# Mutating a minibinder against a polymerase beta nucleotidyltransferase domain

The target was a polymerase beta nucleotidyltransferase domain-containing protein from Pseudomonadota.

Target sequence: MDNTLELLKSALQNMPDLELAVLVGSRATDTARDQSDWDIAIRWQKQLDALARLEQSERLKQKITACSGIHPDRIDLIDMTAARLAMRALIAEEGLILKVDDTLAWFHYLSQTWAELEDYYWRKQHAA

Starting binder: PPYDFEAFLRRTREAKRRGPLSDEQKVPIGKAFLEMLEAARDVVPAAERRAALRELVRILYGQ

A model of the two together, with the target as the first chain:
């Protein structure tokens, strides 16, 4: 039996400077087919500059492939800090935690996302 | 650990009634809750697990 999800978790948990990793999409909701992408929302520690984040994201893809056998073409890394509200809400609603470096980082993400979503719906209902 | 989300939420509300929770107090609460959610993943429906998580976040960060 291929234990791909557990190998993926191990690769992510062993990646330095990776603060959060959350599985989304069909693999997170048990609707995946064998060909389905692995959609992984990630957040790097704030100390990493943009170049370091790019380098580490490429290293992470290689590490996932080496540890889990997931083909790189099927790995989609989603930058949580750049995601718009709809994607952030999807991560909060359906996400499966793969790595949490600091437990409060995830709860802060949820709190902020849900507060913004409530504000968005309030504005939508009161738009003139 | 048992999947009694309501008992967990009641204990958390009680702790918050004594005053605002510091990050040091929130960490063990959050860790225990995430462990409970993971253990419940294959047994409790996703909608119920999400509702419990939303309520915990409201207790810890909402007013």
């Amino acid at each position: 039996m291929d234990n791909t999800l557990e190998l993926l978790k191990s690769a992510l948990q062993n990646m330095p400077d990776l603060e959060l990793a959350v599985l989304v999409g069909s693999r997170a909701t048990d609707t995946a087919r064998d060909q389905s992408d692995w959609d992984i929302a990630i957040r790097w520690q704030k100390q990493l500059d943009a170049l370091a984040r790019l380098e580490q994201s490429e290293r992470l893809k290689q590490k996932i492939t080496a540890c889990s056998g997931i083909h790189p073409d099927r790995i989609d890394l989603i930058d949580m800090t750049a995601a718009r509200l709809a994607m952030r809400a999807l991560i909060a609603e359906e996400g499966l935690i793969l790595k949490v470096d600091d437990t409060l980082a995830w709860f802060h993400y949820l709190s902020q996302t849900w507060a913004e979503l409530e504000d968005y719906y309030w504005r939508k209902q009161h738009a003139a | 650990p048992p999947y009694d989300f309501e008992a967990f939420l009641r204990r958390t509300r009680e702790a918050k009634r004594r005053g605002p929770l510091s990050d040091e107090q929130k960490v063990p609460i959050g860790k225990a809750f995430l462990e409970m959610l993971e253990a419940a993943r294959d047994v409790v429906p996703a909608a119920e697990r999400r509702a419990a998580l939303r309520e915990l976040v409201r207790i810890l960060y909402g007013q």

All structures, and all judgments of whether binding rose, fell or held steady, were computed rather than measured.

## Step 1: R to K at position 50, L to V at 53, V to G at 57

In the starting baseline, binder R50 grazed target E93, while L53 and V57 lay against target F107, L110 and W114. Predicted binding was much weaker, with no reliable pose. Smaller side chains probably left this hydrophobic patch underfilled.

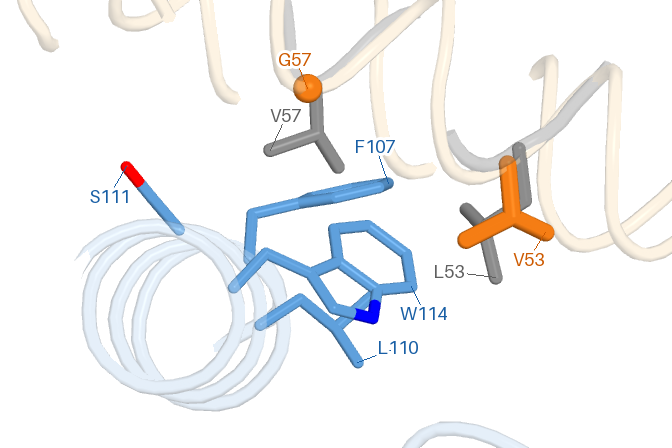
Mutations at 53 and 57 near target F107, L110 and W114, with old side chains gray, new ones orange and target residues blue. Throughout, dashed lines are the polar contacts of just the one model drawn; some don't hold up in repeat predictions, and the text doesn't count them.

## Step 2: K to T at position 31, R to E at 50, Y to N at 61

Binder K31 brushed target T103, R50 grazed target E93, and Y61 contacted target F107 and S111 and hydrogen-bonded to H108. Computed binding fell sharply, and no placement was convincing. Losing the ring or putting an acid near E93 may have contributed.

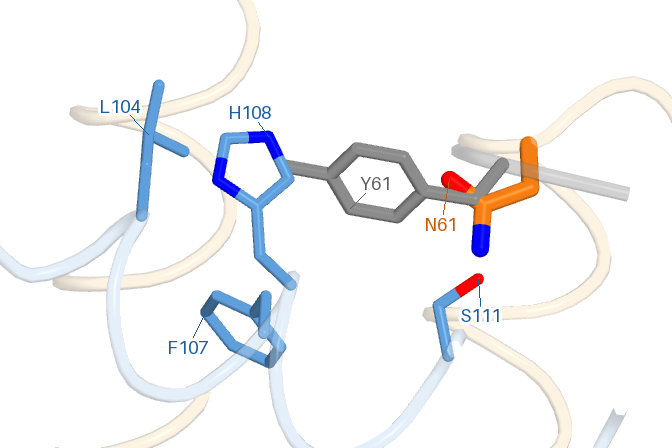
Y to N at 61, near target F107, H108 and S111.

## Step 3: V to G at position 27, R to I at 41, V to M at 57

Binder V27 met target L104, R41 met target L96, and V57 covered the F107 patch. These mutations were expected to reduce affinity greatly. Without a dependable pose, the cause remained unclear.

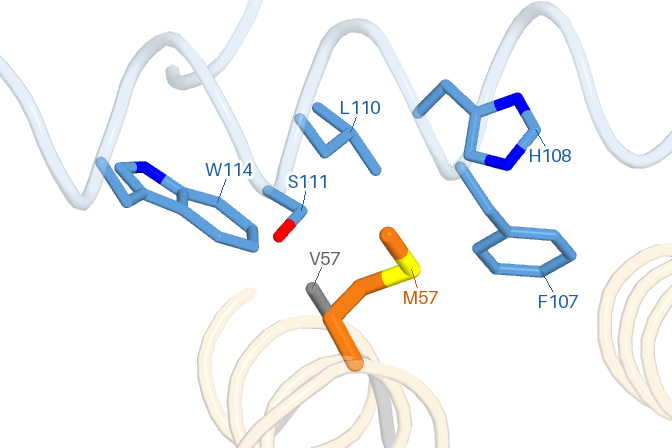
V to M at 57, near target F107, L110 and W114.

## Step 4: E to V at position 38, V to T at 57

Binder E38 formed a salt bridge with target K9, and V57 sat on the hydrophobic patch. The pair was computed to be highly unfavorable, leaving the pose uncertain. Threonine resembles valine in shape, but its hydroxyl may have suited these nonpolar surroundings poorly.

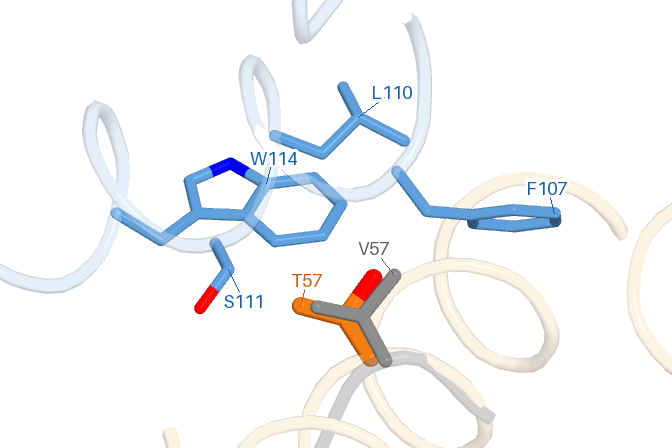
V to T at 57, near target F107, L110 and W114.

## Step 5: R to A at position 18, E to S at 38, L to F at 53

Binder R18, in a loop, had no persistent target contact, E38 paired with target K9, and L53 touched target F107, L110 and W114. Predicted binding was stronger, and this became the baseline.

Binder F53 kept those neighbors and added target S111, plausibly filling the patch better. Neither A18 nor S38 engaged the target, so the salt bridge appeared dispensable. The binder also shifted, losing some contact with target L104 while its R41 gained hydrogen bonds to the backbone of target A28 and E94.

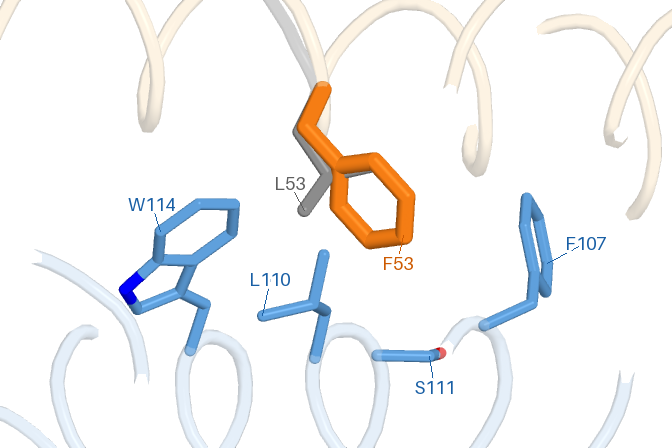
L to F at 53, near target F107, L110, S111 and W114.

## Step 6: E to P at position 6, G to M at 30

Binder E6 made no lasting target contact, and G30 scarcely reached target F107. Computed binding went up, and both mutations entered the baseline. Binder M30 now lay against target L104 and F107, while P6 stayed off the interface. The flexible, nonpolar methionine likely filled space that glycine had left empty, though it was not tested alone.

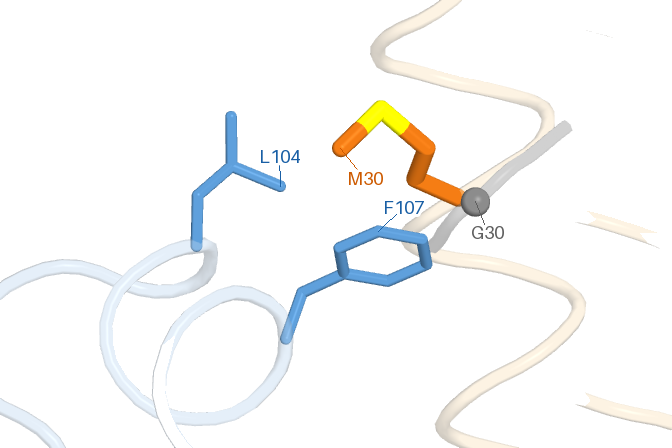
G to M at 30, near target L104 and F107.

## Step 7: M to V at position 30, R to Y at 49

Binder M30 touched target L104 and F107, and R49 hydrogen-bonded to the backbone of target E93. A large reduction in affinity was expected. Binder V30 kept both neighbors and added target T103, but Y49 only skimmed E93, and binder R41 lost its bond to target A28. Weakened backbone anchoring was a plausible cause.

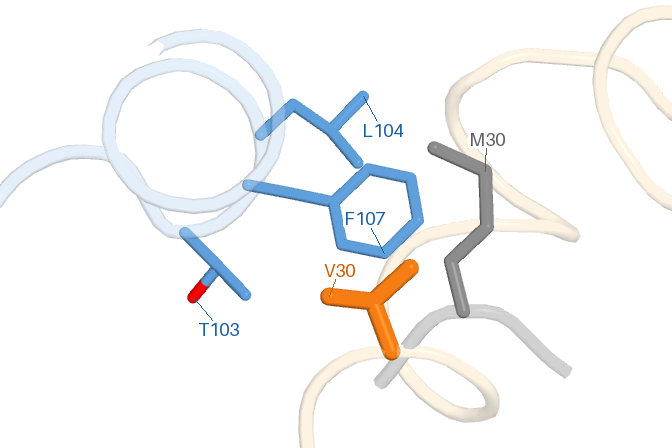
M to V at 30, near target T103, L104 and F107.

## Step 8: R to K at position 41, R to W at 49, R to H at 54

Binder R41 and R49 bonded to the target backbone, and R54 formed a salt bridge with target E118. Predicted binding was far weaker, and no trustworthy pose emerged. Lysine preserved the charge at 41 but perhaps could not reproduce arginine's spread of hydrogen bonds.

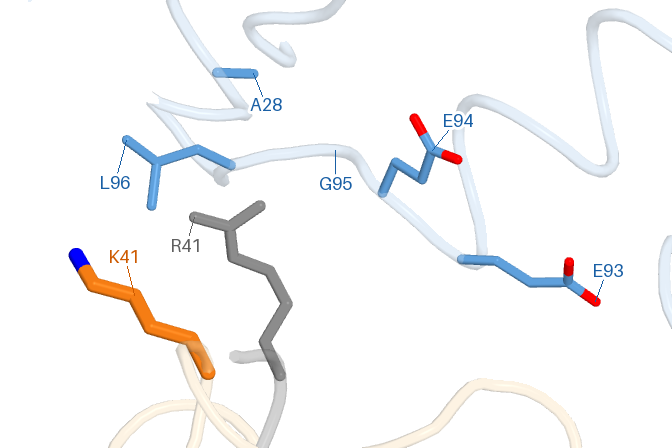
R to K at 41, near target A28, E94 and L96.

## Step 9: L to W at position 34, R to W at 54

Binder L34 rested on target W106 and F107, and R54 paired with target E118. The mutations were computed to be strongly unfavorable. Binder W54 spread over target S111, W114 and A115 and hydrogen-bonded to E118, but W34 left F107 for target I97 and V100. Tryptophan may have been too bulky at 34.

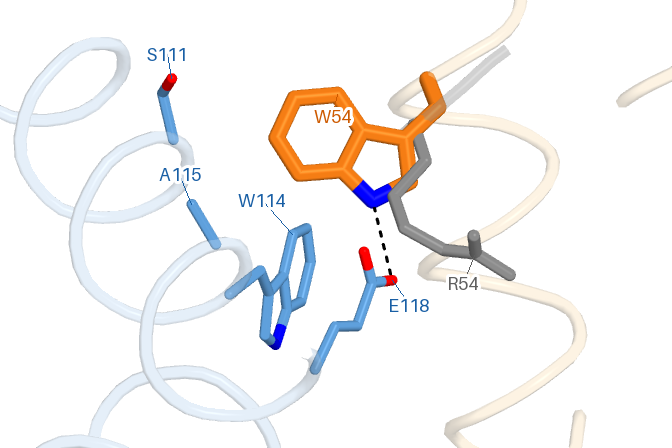
R to W at 54, near target W114, A115 and E118.

## Step 10: K to I at position 31, L to F at 34, A to V at 46

Binder K31, L34 and A46 contacted target T103, W106/F107 and E93, respectively. Computed binding dropped steeply. Binder I31 and V46 kept their partners and F34 added target T103 and L110, yet binder R54 and L56 lost packing. A ring at 34 again may have crowded the interface.

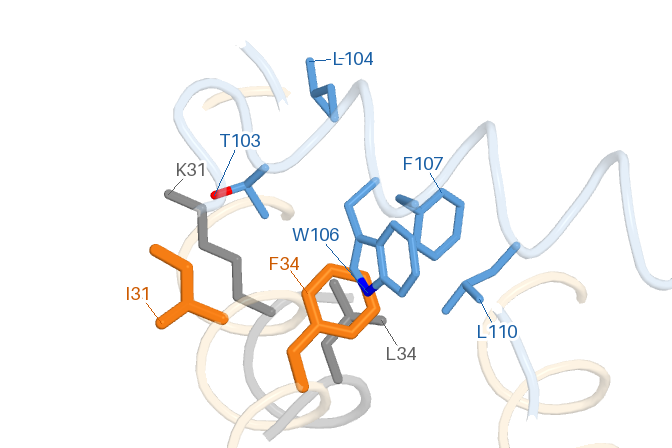
Mutations at 31 and 34, near target T103, W106 and F107.

## Step 11: V to T at position 27, R to E at 41, R to N at 50

Binder V27 touched target L104, R41 bonded to the target backbone, and R50 paired with target E93 while lying against W114 and L117. Affinity was expected to fall substantially, and no credible pose remained. Glutamate at 41 could not donate arginine's hydrogen bonds, and asparagine could not form a salt bridge, either of which may have mattered.

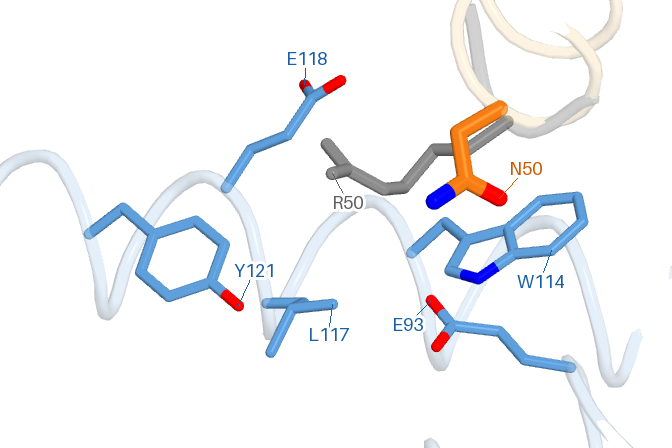
R to N at 50, near target E93, W114 and L117.

## Step 12: V to F at position 27, M to Y at 30

Both binder residues touched target L104, and M30 also reached F107. Predicted binding was much weaker. Binder F27 retained L104, whereas Y30 kept only F107. Two rigid rings one helical turn apart possibly fitted poorly.

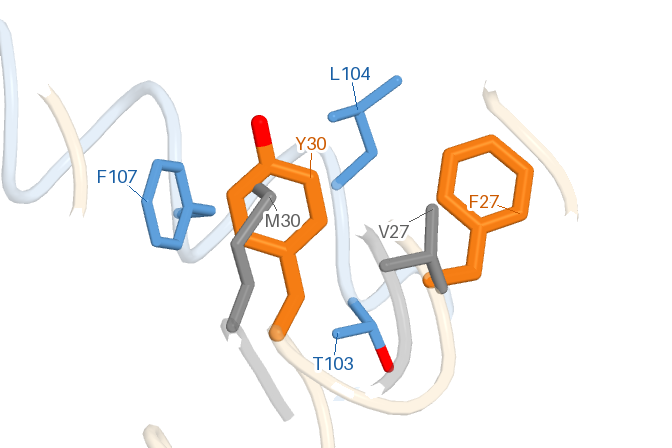
Mutations at 27 and 30, near target L104 and F107.

## Step 13: R to Y at position 50, F to E at 53

Binder R50 paired with target E93, and F53 covered the hydrophobic patch. The result was computed to be very unfavorable. The binder shifted, Y50 lacked the salt bridge, and E53 hydrogen-bonded to target W106 but lost F107, S111 and W114. Placing a charge on this patch was probably costly.

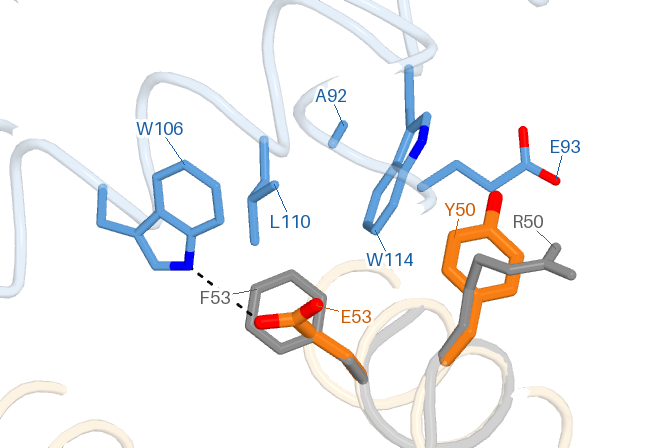
Mutations at 50 and 53, near target E93, W106, L110 and W114.

## Step 14: R to N at position 54, L to I at 56

Binder R54 engaged target E118, and L56 leaned on target F107. Computed binding went down markedly. Neither new residue held a target contact, suggesting that asparagine was too short and isoleucine unsuitably branched.

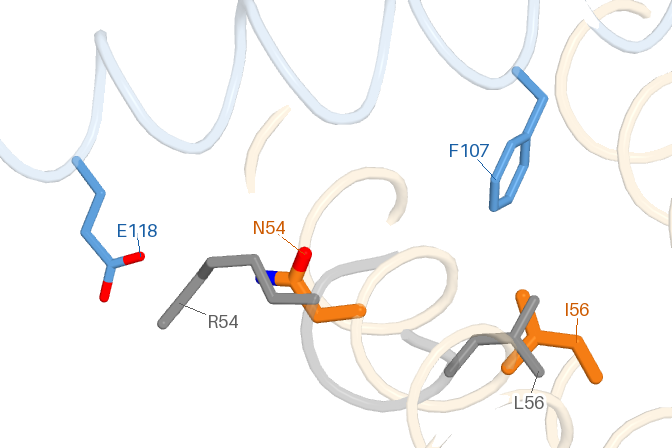
Mutations at 54 and 56, near target F107 and E118.

## Step 15: L to V at position 34, R to M at 54

Binder L34 touched target W106 and F107, and R54 paired with target E118. These mutations were expected to enhance affinity and were carried into the baseline. Binder V34 added target T103, while M54 traded the salt bridge for packing against target W114, A115 and E118. Reach and nonpolar fit apparently mattered more than charge at 54, though either mutation could have supplied the gain.

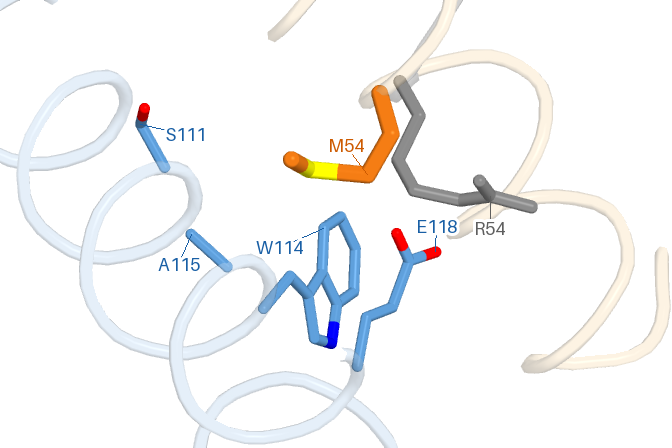
R to M at 54, near target W114, A115 and E118.

## Step 16: L to F at position 37, A to M at 46

Binder L37 lightly touched target L110 and W114, and A46 met target E93. Predicted binding was weaker. Both new residues packed against W114, but binder R50 lost target L117 and M54 lost target A115. The added bulk may have displaced these neighbors.

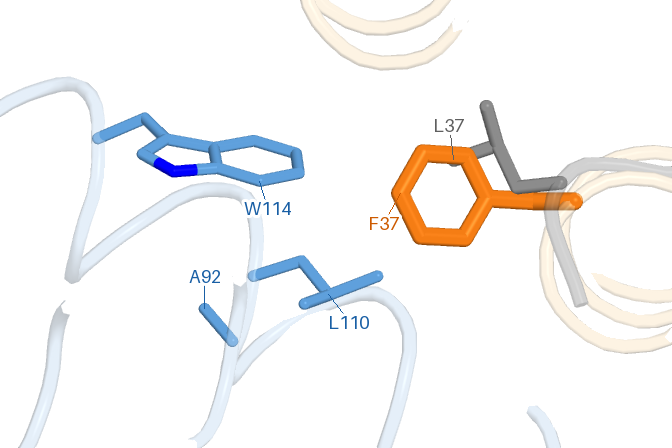
L to F at 37, near target L110 and W114.

## Step 17: M to F at position 30, F to W at 53

Binder M30 lay on target L104 and F107, and F53 filled the adjoining patch. Computed binding declined sharply. Binder F30 kept its partners and W53 hydrogen-bonded to target S111, but binder V34 lost target T103 and F107. The larger rings perhaps held that helix away.

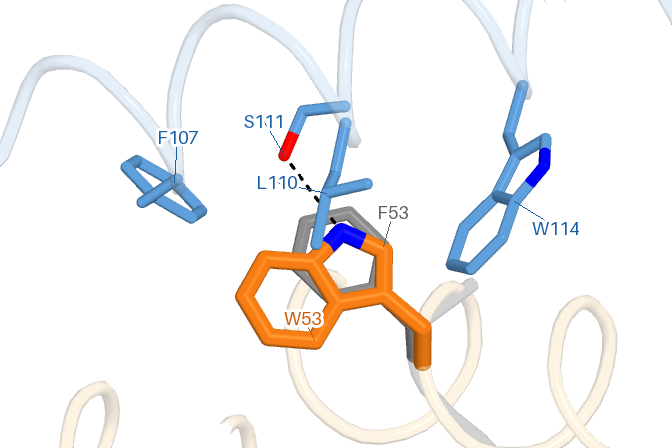
F to W at 53, near target F107, S111 and W114.

## The final design and what the target favors

The best design combined the mutations of steps 5, 6 and 15. Its predicted binding was far stronger than the starting binder's, with a confidently modelled interface.

Final binder: PPYDFPAFLRRTREAKRAGPLSDEQKVPIMKAFVEMLSAARDVVPAAERRAAFMELVRILYGQ

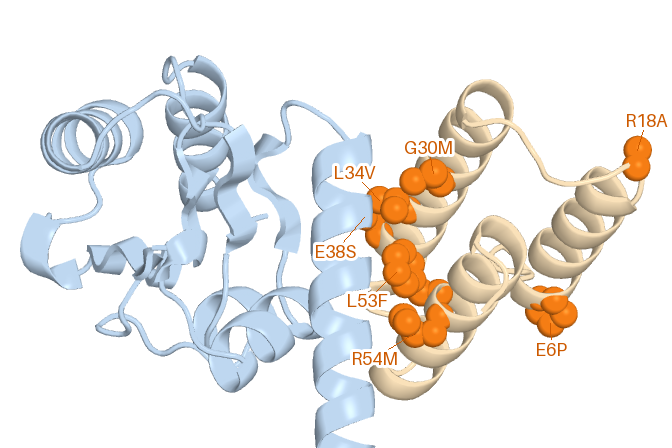
The final complex, with the target pale blue, the binder pale orange and changed side chains as orange spheres.

The predictions favored moderately sized nonpolar side chains along the target helix from T103 to E118. On the binder, this meant F53 over target F107, L110 and W114, flexible methionines at 30 and 54, compact V27 and V34, and L56 and V57 against target F107. They also favored keeping binder R41 and R49 for hydrogen bonds to the target backbone, and R50 for its salt bridge to target E93.

Variants fared poorly when they replaced those arginines or V57, put rings at 27, 30, 34 or 37, or made 53 smaller, charged or larger than phenylalanine. Extra contacts did not ensure stronger predicted binding. Because mutations always came in groups, each positional preference remained an inference.